Engineer: The site on this SRPBCC family protein sets a hydrophobic helical patch beside strands bearing arginine, histidine and threonine. A binder has to cover the greasy part while accommodating its polar neighbours, and ours is a 93-residue minibinder.

The target sequence is: MSSSRIVSDSIVIDSPPERIFDILADPRQHRLIDGSGALQGTVSGPERLSHGARFGMHMRIGLPYRVTNTVIEYDENRRIAWQHLARHTWRYELEPAADGVRVTESWDWSTSPVARLMEFARFPAKNKNSIRATLIRLKRAAEATRGTEAEPTRGTEAEPG

The starting binder is: SERERLDRFADENEGWARRLLRRAREYRRRIEELEERGEEEDEEELEALREYREQAIRAARILLAAVARYRETGDVDVVVEAFEQVLGLGPEQ

Analyst: Every structure and binding effect we discuss is inferred by computation, not observed. Each mutant is compared with its parent, the best design up to that point.

Engineer: What is the expected effect of Glu12Lys on binding?

Analyst: It is expected to diminish binding greatly. Glu12, in the binder's first helix, forms a salt bridge with target Arg116 and rests against Leu117. Lysine would put like charges together, which may be why the mutant has no reliable placement on the target. Glu12 stays.

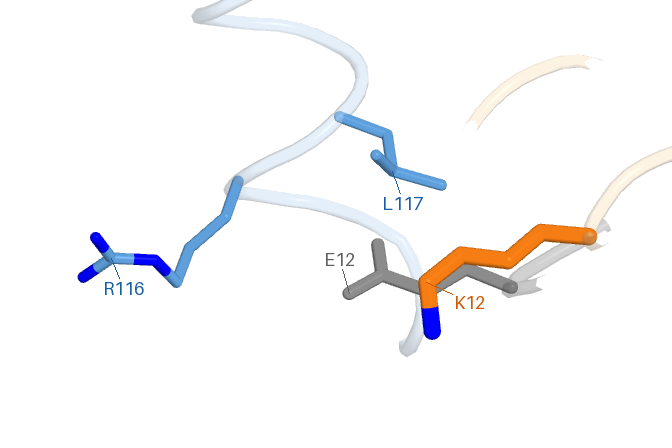
Glu12Lys beside target Arg116 and Leu117, with the old side chain gray, the new one orange and target residues blue. Throughout, dashed lines are the polar contacts of just the one model drawn; a bond that most other predictions lack is treated as absent in the text.

Engineer: Does Val86Leu weaken or strengthen the grip?

Analyst: It weakens the predicted grip, so valine stays. Val86, in the binder's third helix, only grazes target His84. The mutant's binding position is uncertain, and so slight a contact does not explain the loss.

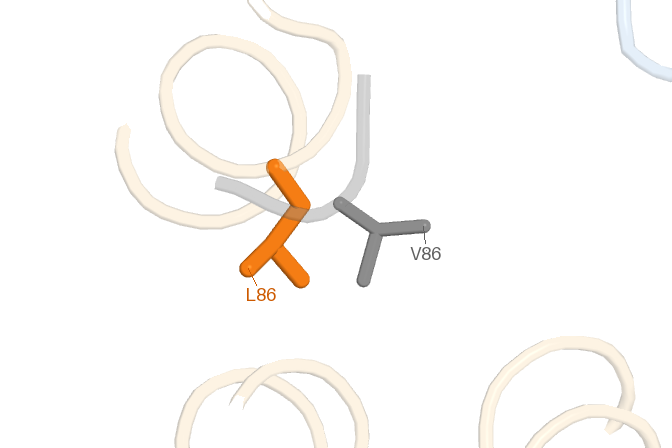
Val86Leu, with no target residue near enough to be drawn.

Engineer: Characterise the combined effect of Phe9Ile, Gly88Tyr and Gln93Ser.

Analyst: Very unfavourable: modelled binding suffers, and none is kept. In the parent, first-helix Phe9 lies against target Leu117 and Phe120. Of the binder's loop residues, Gly88 skims target Tyr65, Arg66, Val67 and His84, while Gln93 has no lasting contact. The mutant cannot be placed with confidence. Losing the phenylalanine ring or the glycine's flexibility could matter, but no swap can be singled out.

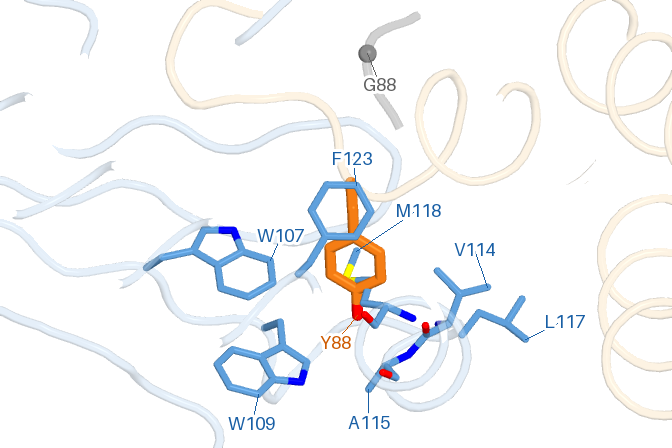
Gly88Tyr, with the mutant laid onto the parent's pose, and target residues including Trp107, Trp109, Met118 and Phe123.

Engineer: Could Val86His cost the binder some grip?

Analyst: Yes, the predicted grip loosens sharply, and the parent stands. Valine's light touch on target His84 again gives way to an uncertain arrangement. Since leucine also loses ground, this position may have little room, with histidine's polar ring suiting it even less.

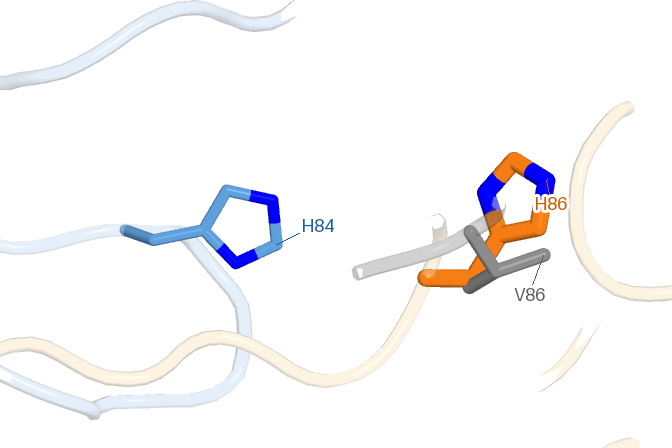
Val86His laid onto the parent's pose, near target His84.

Engineer: What should Phe83Trp do to binding?

Analyst: It is expected to diminish binding greatly, and is dropped. Phe83, in the binder's third helix, sits against the target's hydrophobic Val114, Leu117, Met118, Ala121 and Phe123. With tryptophan, no dependable bound structure emerges, possibly because the double ring is too bulky.

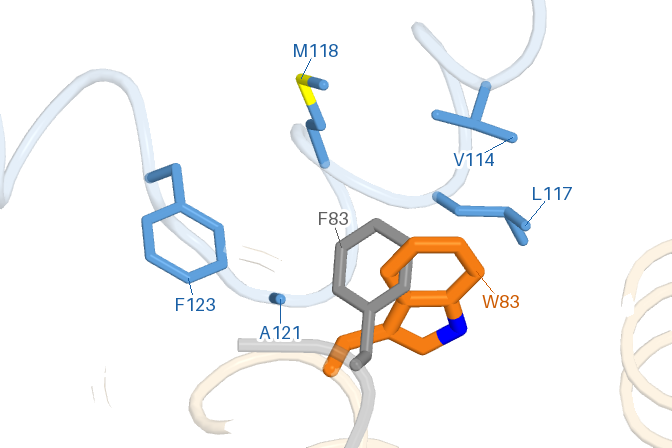
Phe83Trp among target Val114, Leu117, Met118, Ala121 and Phe123.

Engineer: Does Phe83Leu weaken or strengthen the grip?

Analyst: It strengthens the predicted grip greatly, making this the new parent. Leucine keeps only target Leu117 and Phe123 of the former partners, but the binder shifts. Its Gln55, in the second helix, now meets target Tyr65 and hydrogen-bonds to both the backbone and side chain of Thr68. A smaller hydrophobic residue apparently lets the rest of the interface seat better.

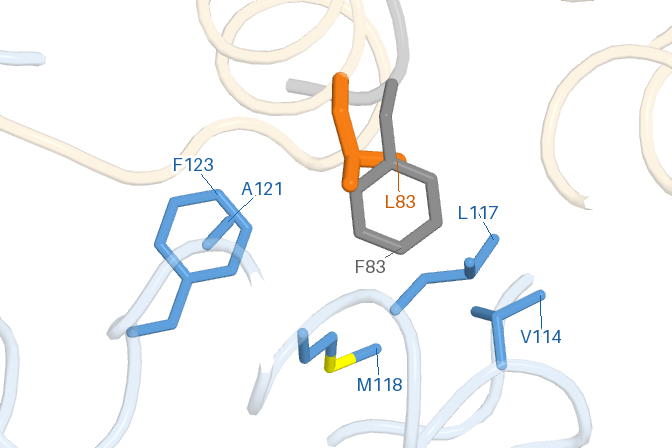
Phe83Leu among target Val114, Leu117, Met118, Ala121 and Phe123.

Engineer: Characterise the effect of Tyr52Phe.

Analyst: Neutral: computed binding is essentially unaltered, so the parent stays. This second-helix ring still leans on target Arg54, but removing its hydroxyl ends a hydrogen bond to target Thr70. That bond seems to add little, perhaps because water can satisfy the same groups.

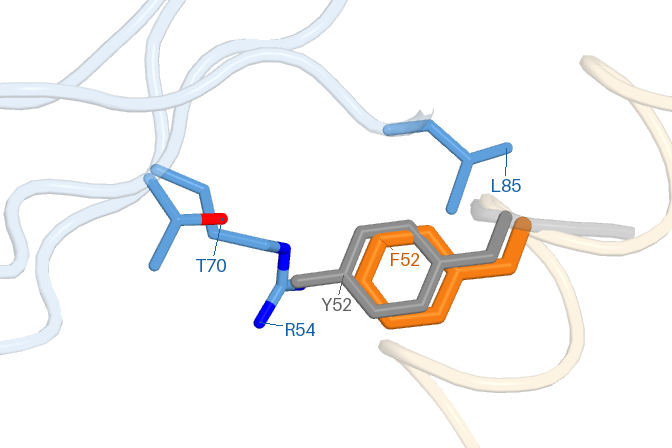
Tyr52Phe with target Arg54, Thr70 and Leu85.

Engineer: Could Val80Ile cost some grip?

Analyst: No, the modelled grip tightens, and the swap is carried forward. Val80, in the binder's third helix, scarcely reaches target Ala121 and Lys126. Isoleucine settles against Ala121 and Phe123, so its extra carbon plausibly fills a gap at the hydrophobic patch.

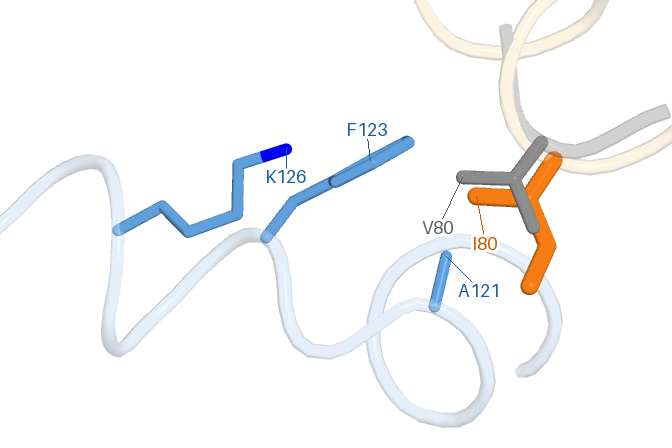
Val80Ile with target Ala121, Phe123 and Lys126.

Engineer: What is expected from Glu47Met, Tyr52Phe and Leu83Phe together?

Analyst: They are expected to diminish binding greatly, and the set is discarded. In the binder's second helix, Met47 gives up glutamate's faint contact with target Arg54, while Phe52 keeps Arg54 but loses the Thr70 bond. Phe83 regains target Val114, Met118 and Ala121. Yet binder Ile80 loses Ala121 and Phe123, and binder Leu6 loses target Phe120. This mutant alone cannot apportion the blame.

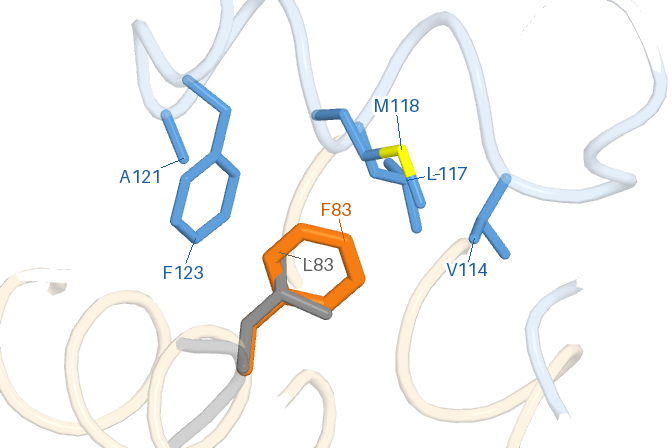
Leu83Phe in the combined mutant, with target Val114, Leu117, Met118, Ala121 and Phe123.

Engineer: Does Leu83Phe alone weaken or strengthen the grip?

Analyst: It weakens the predicted grip severely, so it could account for the previous result. Phenylalanine again touches more of the patch, but binder Ile80 parts from target Phe123, and binder Glu92 from target Lys126. Together with the tryptophan mutant, this suggests that aromatic bulk here disturbs the fit elsewhere. Leucine stays.

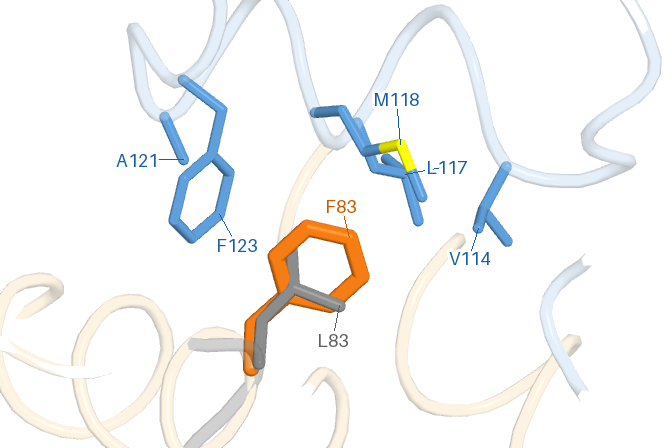
Leu83Phe alone, with target Val114, Leu117, Met118, Ala121 and Phe123.

Engineer: Characterise Phe9Arg, Tyr27Leu and Pro91Ser as a set.

Analyst: Very unfavourable: computed binding suffers, and the parent is retained. There, Phe9 covers target Leu117 and Phe120, first-helix Tyr27 brushes target Leu85, and loop residue Pro91 rests on target Ile61. The mutant has no trustworthy placement. Putting a charge against the hydrophobic patch is a plausible cause, but the swaps are not separated.

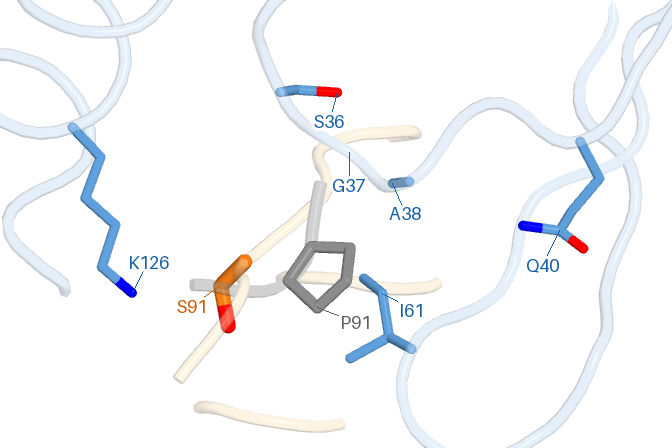
Pro91Ser with target Ser36, Gly37, Ala38, Gln40, Ile61 and Lys126.

Engineer: Could Leu87His cost some grip?

Analyst: Yes, the predicted grip loosens greatly, so leucine remains. Leu87, in the binder's third helix, nestles against target His88, Met118 and Phe123, and its backbone hydrogen-bonds to His88. The mutant's bound position is unresolved. A polar ring probably suits these largely hydrophobic surroundings poorly.

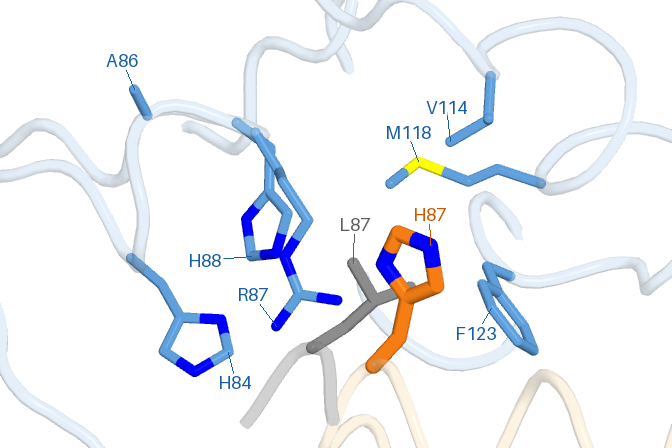
Leu87His with target residues including His84, His88, Met118 and Phe123.

Engineer: What is the expected effect of Asn13Leu?

Analyst: It is expected to diminish binding greatly, and is not kept. Asn13, in the binder's first helix, hardly reaches target Leu117, whereas leucine presses against it. However, binder Glu12 loses Leu117, and binder Ile80 and Glu92 lose target Phe123 and Lys126 respectively. The new contact may nudge the binder out of its better seating.

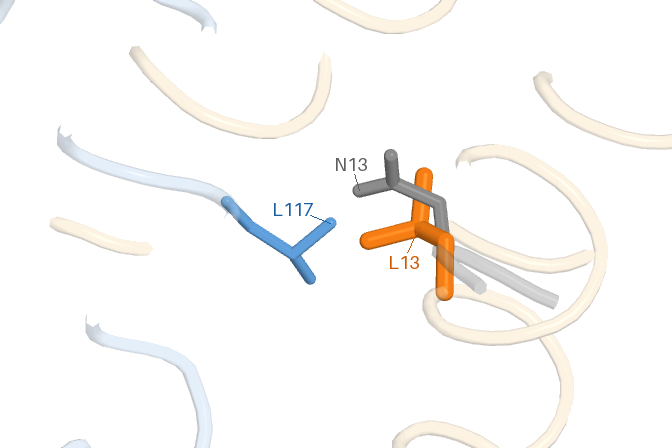
Asn13Leu beside target Leu117.

Engineer: Do Tyr52Phe, Arg58Gly and Glu81Arg together weaken or strengthen the grip?

Analyst: They strengthen the modelled grip, and all pass into the parent. Phe52 keeps target Arg54 without the Thr70 bond. Binder Arg58, also in the second helix, hydrogen-bonds to the backbone of target Pro64 and lies on Tyr65, while glycine only skims them. Third-helix position 81 has no persistent target contact either way. These contacts do not explain the gain. Tyr52Phe alone is neutral on an earlier parent, and no swap can take sole credit.

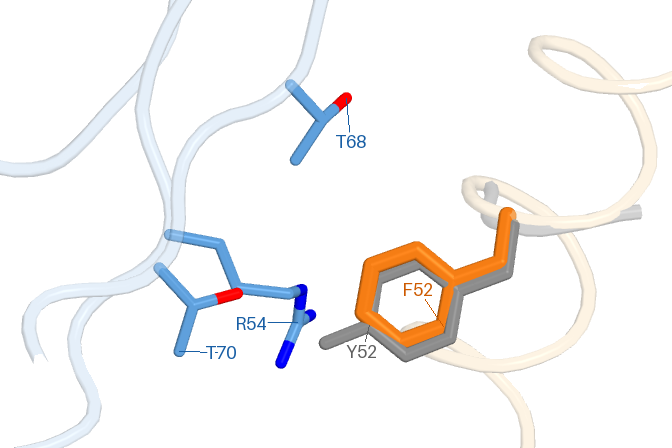
Tyr52Phe in the combined mutant, with target Arg54, Thr68 and Thr70.

Engineer: Characterise the effect of Glu92Lys.

Analyst: Neutral: predicted binding is about the same, so the parent stays. Glu92, in the binder's tail, grazes target Ser36, and lysine adds only glancing contacts with Lys126 and Ser130. Binder Phe52 also picks up target Thr68. Such loose engagement may be why reversing the charge matters little.

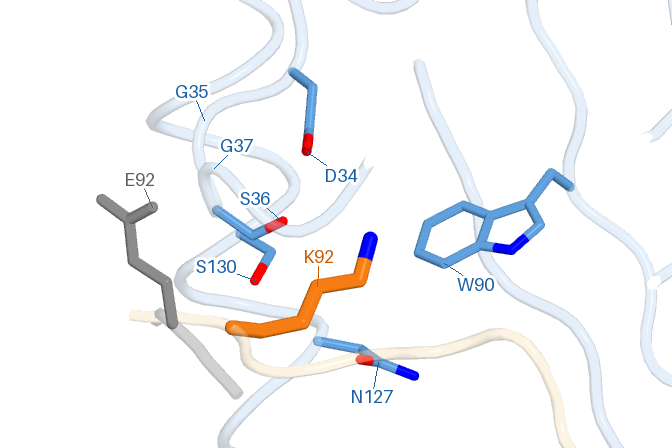
Glu92Lys with target residues including Asp34, Ser36, Asn127 and Ser130.

Engineer: Which design comes out best overall?

Analyst: The one carrying Phe83Leu, Val80Ile, Tyr52Phe, Arg58Gly and Glu81Arg. It is predicted to bind far better than the start, with a confidently modelled interface.

Its sequence is: SERERLDRFADENEGWARRLLRRAREYRRRIEELEERGEEEDEEELEALREFREQAIGAARILLAAVARYRETGDVDVVIRALEQVLGLGPEQ

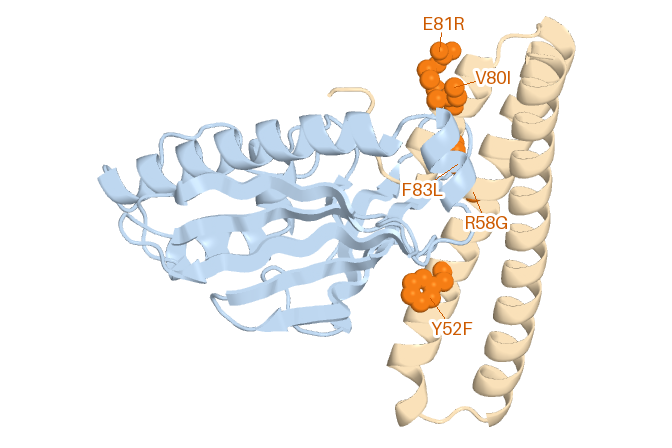
The whole final complex, with the target pale blue, the binder pale orange and side chains that differ from the start as orange spheres.

Engineer: What does this target want from a binder?

Analyst: The predictions favour well-sized aliphatic side chains around target Phe123: isoleucine at binder position 80, and leucine at 83 and 87. Binder Phe9 and Trp16 extend the hydrophobic cover to target Leu117, Phe120 and Val114, though neither is varied alone.

On the polar side, the favoured model has binder Glu51 forming salt bridges with target Arg54 and Arg66, and binder Gln55 hydrogen-bonding to target Thr68 and His84. Either tyrosine or phenylalanine serves at binder position 52. The binder's backbone at 86 and 87 adds hydrogen bonds to target Tyr65, His84 and His88.

Within the binder, the predictions disfavour aromatic bulk at 83, leucine or histidine in place of Val86, histidine at 87, lysine at 12 and leucine at 13. They favour side chains that let the whole interface fit, even over ones that touch more of the target locally.